Student: What is the target?

Tutor: A DUF1811 family protein from Salibacterium salarium, possibly just one domain of it.

Student: The binder is a nanobody, numbered sequentially along its chain, so where on the target does it sit?

Target: MKKKYSEMTEHELWEEIAYLNEKSKKAEQLGMVSEFAVYEQKRVMAEAYMLNPDDFMAGQRYSIKQEAGTFFVKYYNGIFAWGFREQSDKLEALPISLLETIRPSSI

Starting nanobody: QVQLVESGGGLVQPGRSLRLSCAASGYISSNSIMAWYRQAPGKQRELVASIFDGAFAFYADSVKGRFTISRDNGKNTVYLQMNSLKPEDTAVYYCNVEDNDYWGQGTQVTVSS

This is the structural model for those sequences.
């Protein structure tokens, strides 16, 4: 049986991410849309377990990787940020690997 | 071996809602993605929505904002809430688990006046 991402070491996660990156690139090249989405979803989860939730702040708004819009974080539970997308009152979870600091203005 | 049983389909008018259920028998790894697919006559089976660990979901562009996938890991059950249904949503809907070769009979969803 495959080891849970939460139980993997950093080295095991890096190997998993590398494997998933190769698989998703191959799926994209072959036009395999469903397979690409699955591999990308797994990659996002494996990457979340490489990050430290303490590097993120509740009560902050973040950009969401690879999509338009932002996400307001109400609280964290493990590697999941719980909050709201723009113009939504639906509480959702996103893995912290999808959050980006909103682009700072130039100084 | 995992068996998957879909239910909840039916005939509905445009703009109405349906909720599909999928019950899995057997072990499903926490690293597995559960997903809904659909296949209309003469078309390829396409991914509609998928979910990892009951929280992280992906949606096809054609259903974003209208469909919601959810998963009950304790019951090995995945759901698809389908709102604002359109005639182009007419298809047989299948659930599946990543790496599973077995597909059930699916559940027919027909959206028509």
């Amino acid at each position: 049986m495959k080891k849970k991402y939460s139980e993997m070491t950093e080295h095991e996660l890096w190997e998993e991410i590398a494997y998933l990156n190769e698989k998703s690139k191959k799926a994209e090249q072959l036009g395999m849309v469903s397979e690409f989405a699955v591999y990308e979803q797994k990659r996002v989860m494996a990457e979340a377990y490489m990050l430290n939730p303490d590097d993120f702040m509740a009560g902050q708004r973040y950009s969401i990787k690879q999509e338009a819009g932002t996400f307001f974080v109400k609280y964290y539970n493990g590697i999941f940020a719980w909050g709201f997308r723009e113009q939504s009152d639906k509480l959702e979870a996103l893995p912290i690997s999808l959050l980006e600091t909103i682009r700072p203005s130039s100084i | 071996q995992v068996q998957l049983v879909e239910s909840g389909g039916g005939l509905v008018q445009p703009g109405r809602s349906l909720r599909l259920s999928c019950a899995a028998s057997g072990y499903i790894s926490s690293n597995s993605i559960m997903a809904w697919y659909r296949q209309a006559p003469g078309k390829q089976r396409e991914l509609v929505a998928s979910i990892f660990d009951g929280a992280f979901a992906f949606y096809a562009d054609s259903v974003k904002g209208r469909f919601t996938i959810s998963r009950d890991n304790g019951k090995n059950t995945v759901y698809l809430q389908m709102n604002s249904l359109k005639p182009e949503d007419t298809a047989v809907y299948y659930c599946n688990v990543e790496d599973n070769d077995y597909w059930g009979q699916g559940t027919q969803v027909t959206v028509s006046s």

Tutor: Against the target's helical residues from Ser34 to Met45, its N-terminal region around Tyr5, and strand residues including Phe80 and Pro95. Every structure and outcome here is computed, not measured. Each candidate is built on the best design so far, the reference, and compared with it.

Student: Does p.Ser50Asn + p.Phe58Ile in the nanobody favour or disfavour binding?

Tutor: Neither, by prediction. In CDR2, Asn50 hydrogen-bonds to target Gln41 as serine does, while Ile58 trades phenylalanine's contact with target Ala37 for Gln41. Binder Ile33 loses Gln41, so the contacts mostly reshuffle. The starting design remains the reference.

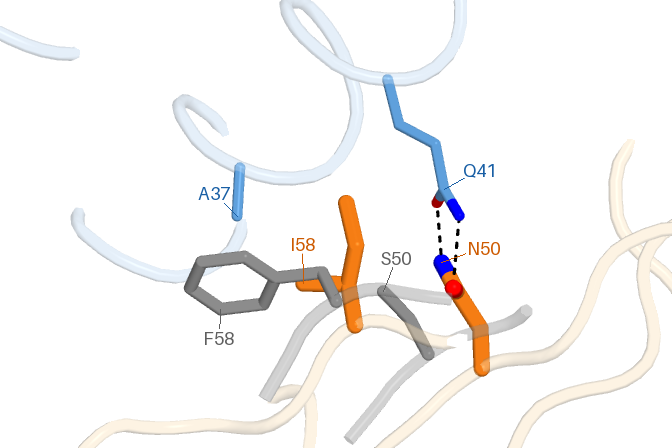
Substitutions p.Ser50Asn + p.Phe58Ile by target Ala37 and Gln41, with old side chains gray, new ones orange and target residues blue. Throughout, dashed lines are the polar contacts of just the one model drawn; some don't hold up in repeat predictions, and the text doesn't count them.

Student: Which direction does binding move with p.Ala55Met + p.Phe58Pro?

Tutor: Downward, in the model. Ala55 and Phe58 in the reference rest on target Phe80 and Ala37, but this candidate has no reliable placement. Methionine may crowd the site, or proline may distort the binder's backbone.

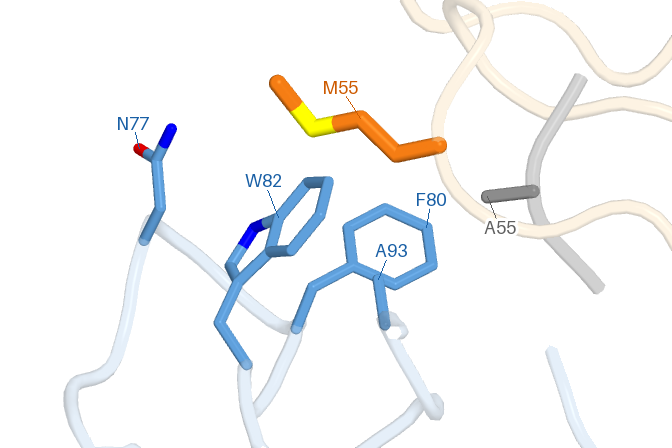
Substitution p.Ala55Met near target Phe80, Trp82 and Ala93.

Student: How does the p.Asn31Glu + p.Gly54Pro variant bind compared with the reference?

Tutor: More tightly, as predicted, and it becomes the reference. In CDR1, Asn31 hydrogen-bonds to the backbone of target Lys3 and Tyr5. Glu31 instead bonds to the backbone of Tyr5 and Ser6 and to the Ser6 hydroxyl, while lying against Lys4. A carboxylate suits such hydrogen-bond donors. Pro54, replacing a glycine without steady contact, takes over target Phe80 from Ala55 and may stiffen CDR2. Either substitution could be responsible.

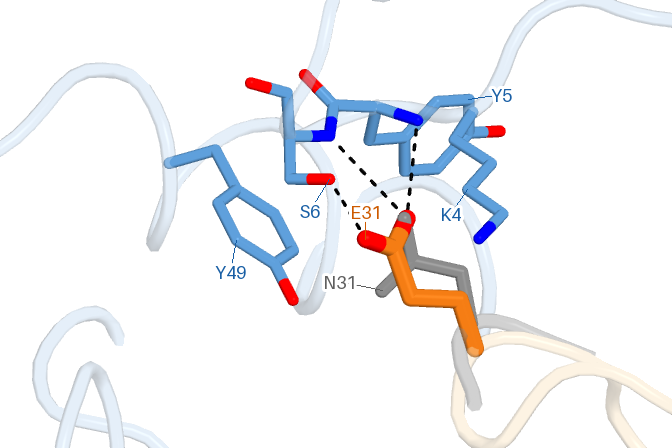
Substitution p.Asn31Glu by target Lys4, Tyr5 and Ser6, with the old binder laid onto the new pose.

Student: Tighter or looser after p.Glu31Tyr + p.Asp99Glu?

Tutor: Looser, the prediction says, and the placement is uncertain. Tyrosine removes the carboxylate that meets target Tyr5 and Ser6. In CDR3, Asp99 forms a salt bridge with target Lys42 in the reference; glutamate keeps that charge but changes its reach.

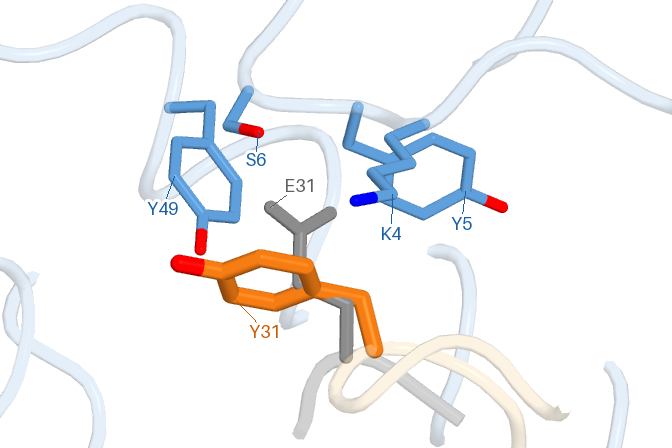
Substitution p.Glu31Tyr beside target Lys4, Tyr5 and Ser6.

Student: Would p.Glu31Asp + p.Asp99Thr tighten or loosen the grip?

Tutor: It is expected to loosen it. Asp31 keeps the bond to the target's Tyr5 backbone but loses Ser6, plausibly because it is shorter. Neutral Thr99 also gives up the salt bridge to target Lys42.

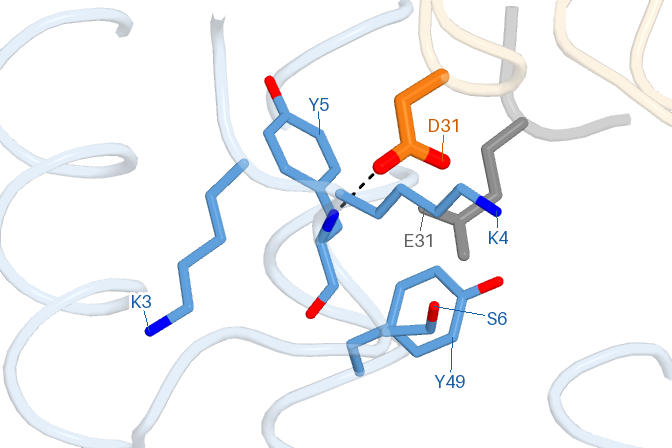
Substitution p.Glu31Asp near target Tyr5 and Ser6.

Student: In the model, does p.Asp53Lys + p.Glu98Pro tighten or loosen the complex?

Tutor: Neither; the modelled complex holds about as well. Asp53 only grazes target Phe80, whereas Lys53 lies against it and hydrogen-bonds to target Tyr49. Pro98 swaps a faint contact with target Lys42 for packing on Val38, and binder Phe52 gains Gln41. The added contacts bring no evident benefit, so the reference stays.

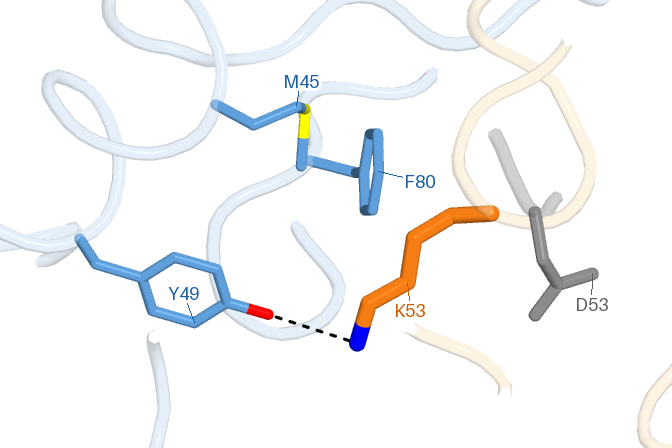
Substitution p.Asp53Lys near target Tyr49 and Phe80.

Student: Does p.Tyr27Asp + p.Ser29Asp favour or disfavour binding?

Tutor: It is predicted to do neither. In CDR1, position 27 loses its hydrogen bond to target Lys4, while Asp29 settles against that lysine, which serine only brushes. The effects may cancel.

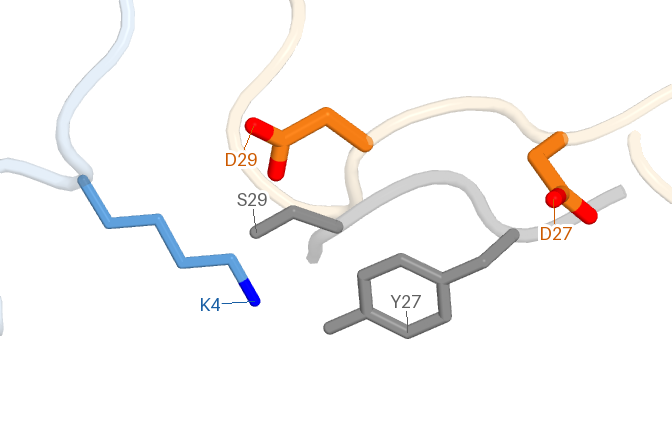
Substitutions p.Tyr27Asp + p.Ser29Asp around target Lys4.

Student: Which way does binding go with p.Phe52Gln + p.Glu98Asn?

Tutor: Downward, by prediction. Gln52 still meets target Met45, but a polar amide probably suits methionine less than an aromatic ring does. Asn98 loses glutamate's light contact with target Lys42.

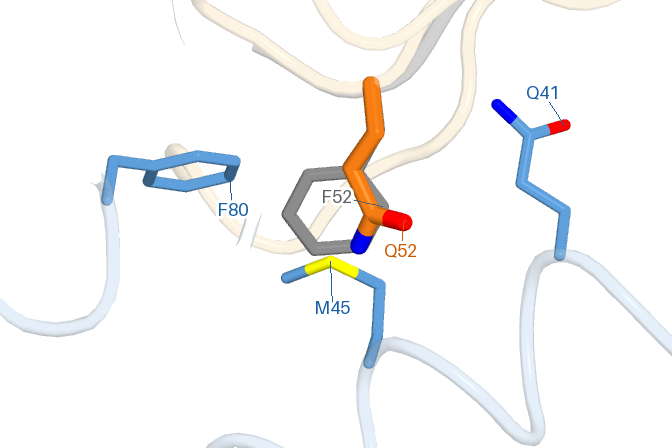
Substitution p.Phe52Gln by target Gln41, Met45 and Phe80.

Student: How does p.Asp53Ser + p.Phe58Tyr compare with the reference?

Tutor: It binds more tightly in the model and is the new reference. Ser53 skims target Phe80 as aspartate does, and Tyr58 covers target Ala37 as phenylalanine does, so the contacts do not explain the gain. Removing a charge beside an aromatic ring might help.

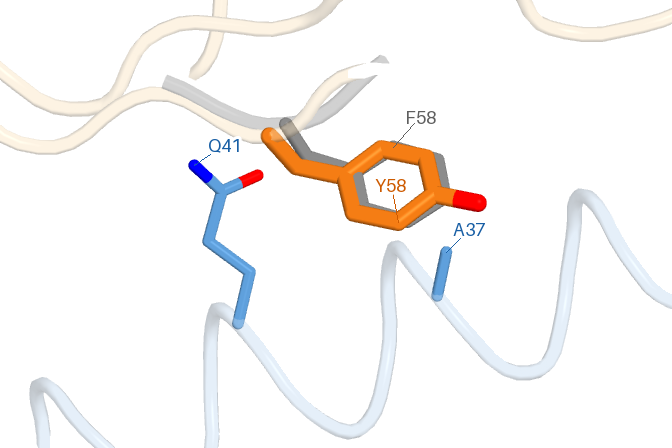
Substitution p.Phe58Tyr by target Ala37 and Gln41.

Student: Tighter or looser after p.Glu31Asn + p.Pro54Gly?

Tutor: Much looser, as computed. Both positions return to their starting residues. Asn31 still touches target Lys4 but lacks the hydrogen bonds to Tyr5 and Ser6, and Gly54 leaves target Phe80. This supports the earlier pair without separating its members.

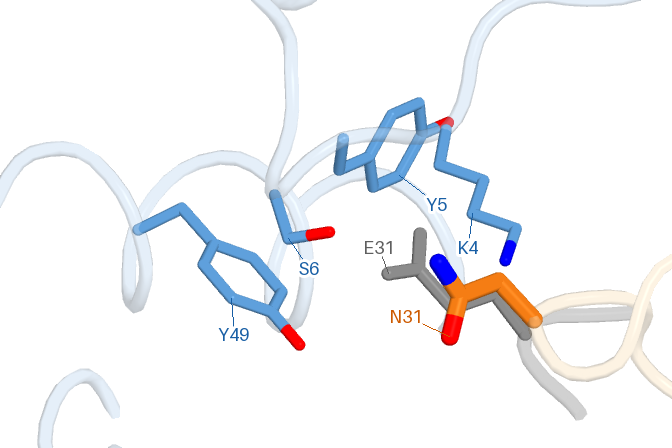
Substitution p.Glu31Asn beside target Lys4, Tyr5 and Ser6.

Student: Would p.Glu31Met + p.Ser53Ala tighten or loosen the grip?

Tutor: The expectation is a much looser grip, with no dependable pose. Methionine has length but cannot replace glutamate's hydrogen bonds to target Tyr5 and Ser6. That seems likelier to matter than trimming Ser53, which hardly reaches target Phe80.

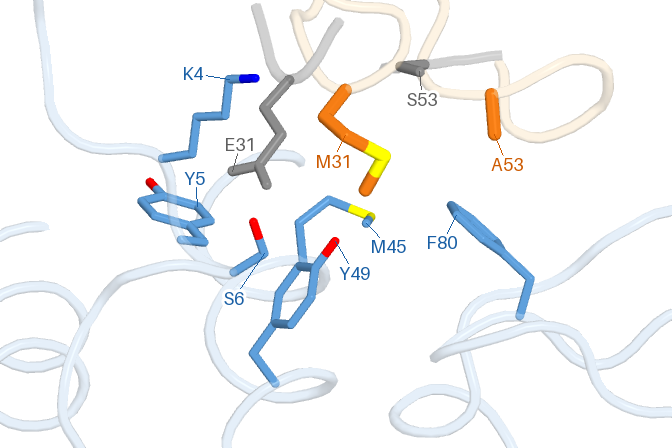
Substitutions p.Glu31Met + p.Ser53Ala near target Tyr5, Ser6 and Phe80.

Student: What does p.Ser29Asn + p.Glu31Tyr do to the modelled complex?

Tutor: It loosens it greatly, leaving the placement unresolved. Ser29 has only a marginal contact with target Lys4 to lose, so suspicion falls on a bulky ring replacing the carboxylate at 31.

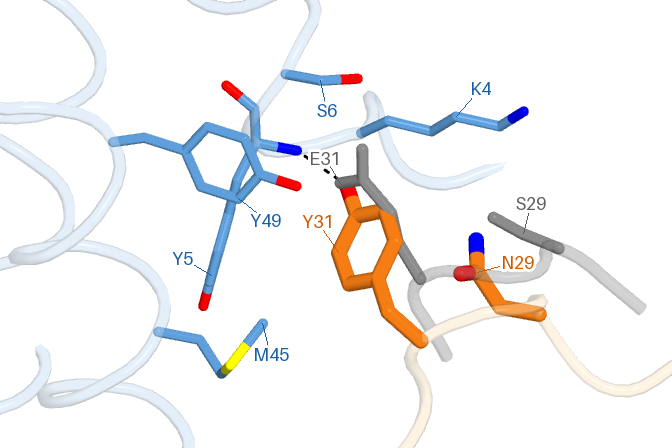
Substitutions p.Ser29Asn + p.Glu31Tyr near target Lys4, Tyr5 and Ser6.

Student: Does p.Glu31Leu + p.Phe52Ile favour or disfavour binding?

Tutor: It strongly disfavours predicted binding, and no trustworthy pose emerges. Leucine's side chain cannot hydrogen-bond to target Tyr5 or Ser6, and branched isoleucine removes the flat ring lying on target Met45. Both could hurt.

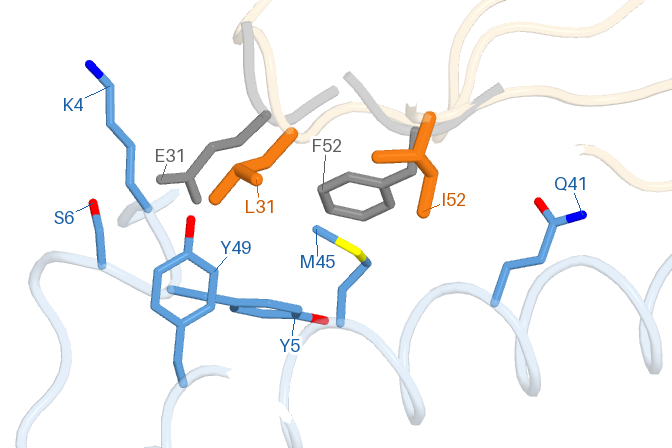
Substitutions p.Glu31Leu + p.Phe52Ile near target Tyr5, Ser6 and Met45.

Student: Where does binding move with p.Glu31Asp + p.Ala55Gly?

Tutor: Downward, in the prediction. Asp31 merely grazes target Lys4, Tyr5, Ser6 and Tyr49, without glutamate's hydrogen bonds. Gly55 exchanges alanine's slight contacts with target Trp82 and Ala93 for a backbone hydrogen bond to Arg85, but binder Phe56 loses its backbone bond to Gln41.

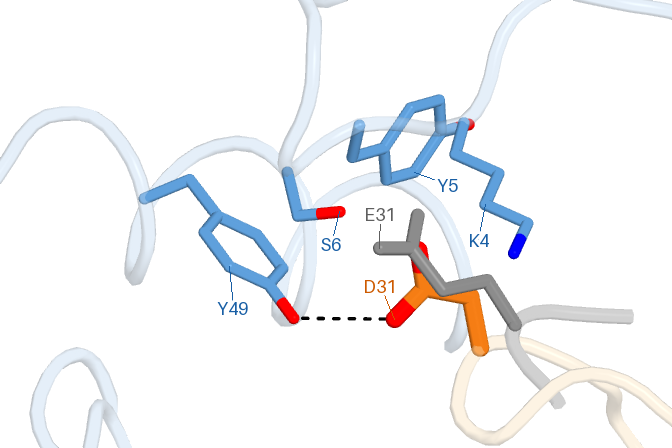
Substitution p.Glu31Asp among target Lys4, Tyr5, Ser6 and Tyr49.

Student: How does the p.Glu31Asp + p.Ser53Asn variant bind against the reference?

Tutor: More weakly, by prediction. Asp31 holds target Lys4 and the Tyr5 backbone but misses Ser6. Asn53, as peripheral as serine, just brushes target Met45 and Phe80. Charge alone seems insufficient at 31.

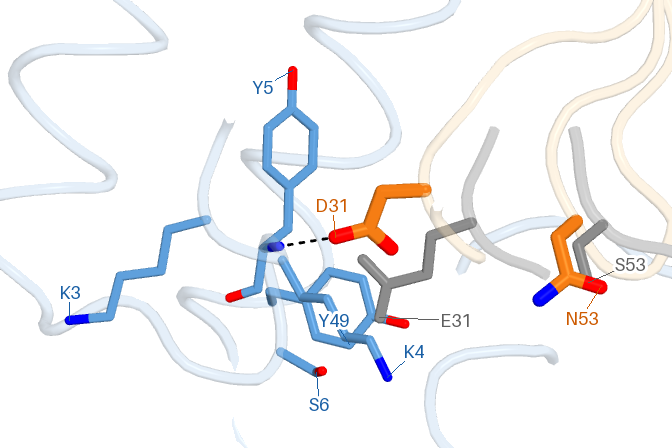
Substitution p.Glu31Asp by target Lys4, Tyr5 and Ser6.

Student: Tighter or looser after p.Pro54Trp + p.Tyr58Lys?

Tutor: Neither, really, in the model. Position 54 shifts from target Phe80 to Trp82, and position 58 from Ala37 to Gln41. Each finds another surface to lean on, which may explain the tolerance. The reference is unchanged.

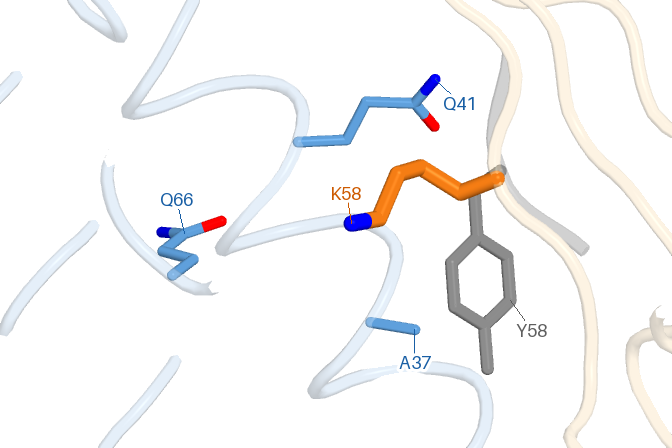
Substitution p.Tyr58Lys near target Ala37, Gln41 and Gln66.

Student: Would p.Glu31Gln + p.Tyr58Asn tighten or loosen the grip?

Tutor: Loosen it, the model suggests. Gln31 reproduces glutamate's contacts with target Lys4, Tyr5 and Ser6, but without the charge. Small Asn58 scarcely reaches target Ala37 and Gln41. The cost could lie in lost charge, lost packing or both.

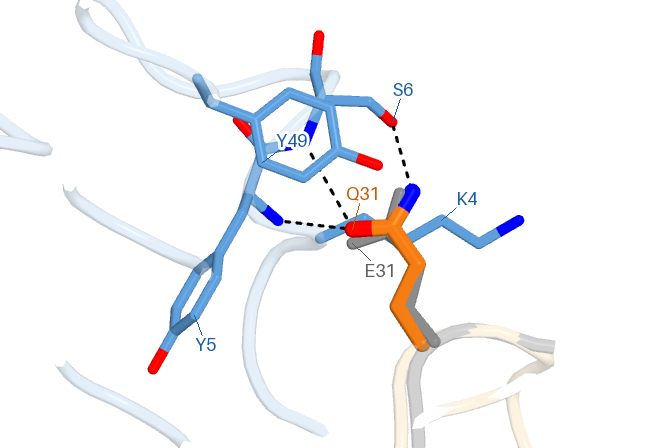
Substitution p.Glu31Gln beside target Lys4, Tyr5 and Ser6.

Student: In the model, does p.Ile33Leu + p.Phe56Tyr tighten or loosen the complex?

Tutor: It greatly tightens the modelled complex and becomes the reference. Position 33 in CDR1 moves from target Gln41 and Lys42 to hydrophobic Val38, and binder Phe52 now packs against Gln41 and Lys42. Tyr56 keeps phenylalanine's backbone bond to Gln41 and its fit against Gln41, Val44, Met45, Pro95 and Leu98. Better packing along the helix is plausible, though neither substitution is tested alone.

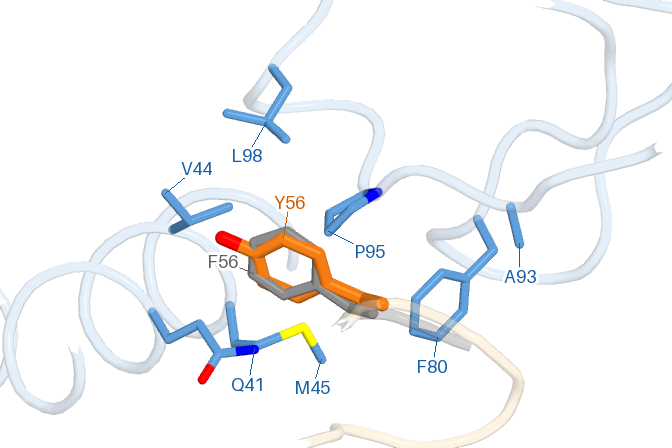
Substitution p.Phe56Tyr among target Gln41, Val44, Met45, Pro95 and Leu98.

Student: Which design is best overall?

Tutor: That one, carrying p.Asn31Glu + p.Ile33Leu + p.Asp53Ser + p.Gly54Pro + p.Phe56Tyr + p.Phe58Tyr. Its predicted binding is far better than the starting design's, with a confidently modelled interface.

Final nanobody: QVQLVESGGGLVQPGRSLRLSCAASGYISSESLMAWYRQAPGKQRELVASIFSPAYAYYADSVKGRFTISRDNGKNTVYLQMNSLKPEDTAVYYCNVEDNDYWGQGTQVTVSS

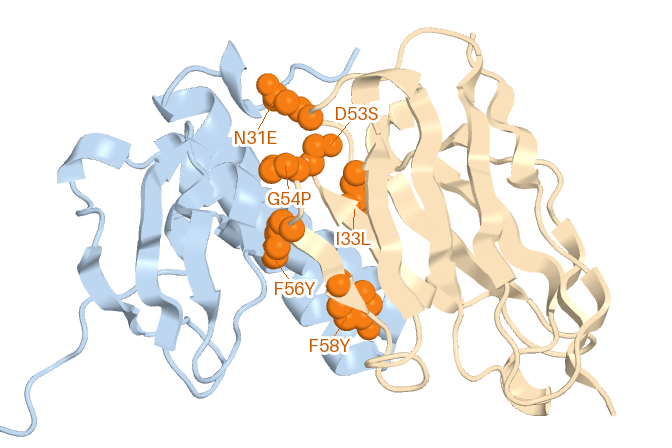
The whole final complex, target pale blue and binder pale orange, with side chains that differ from the start as orange spheres.

Student: So what does this target want from a binder?

Tutor: The predictions favour glutamate at binder position 31, with the reach and charge to engage target Lys4, Tyr5 and Ser6. They favour aromatic rings at 52 and 56 around target Met45, leucine at 33 against Val38, proline at 54 against Phe80 and Trp82, and a substantial side chain such as tyrosine at 58 over Ala37 and Gln41. In the best model, binder Ser50 and the Tyr56 backbone hydrogen-bond to target Gln41, framework Leu47 holds Ser34, and Glu98 forms a salt bridge with Lys42, although 50 and 98 tolerate some change.

They disfavour shorter, neutral or hydrophobic residues at 31, losing the ring at 52, and proline or asparagine at 58. Since the substitutions all come in pairs, these preferences are inferences, best supported at position 31.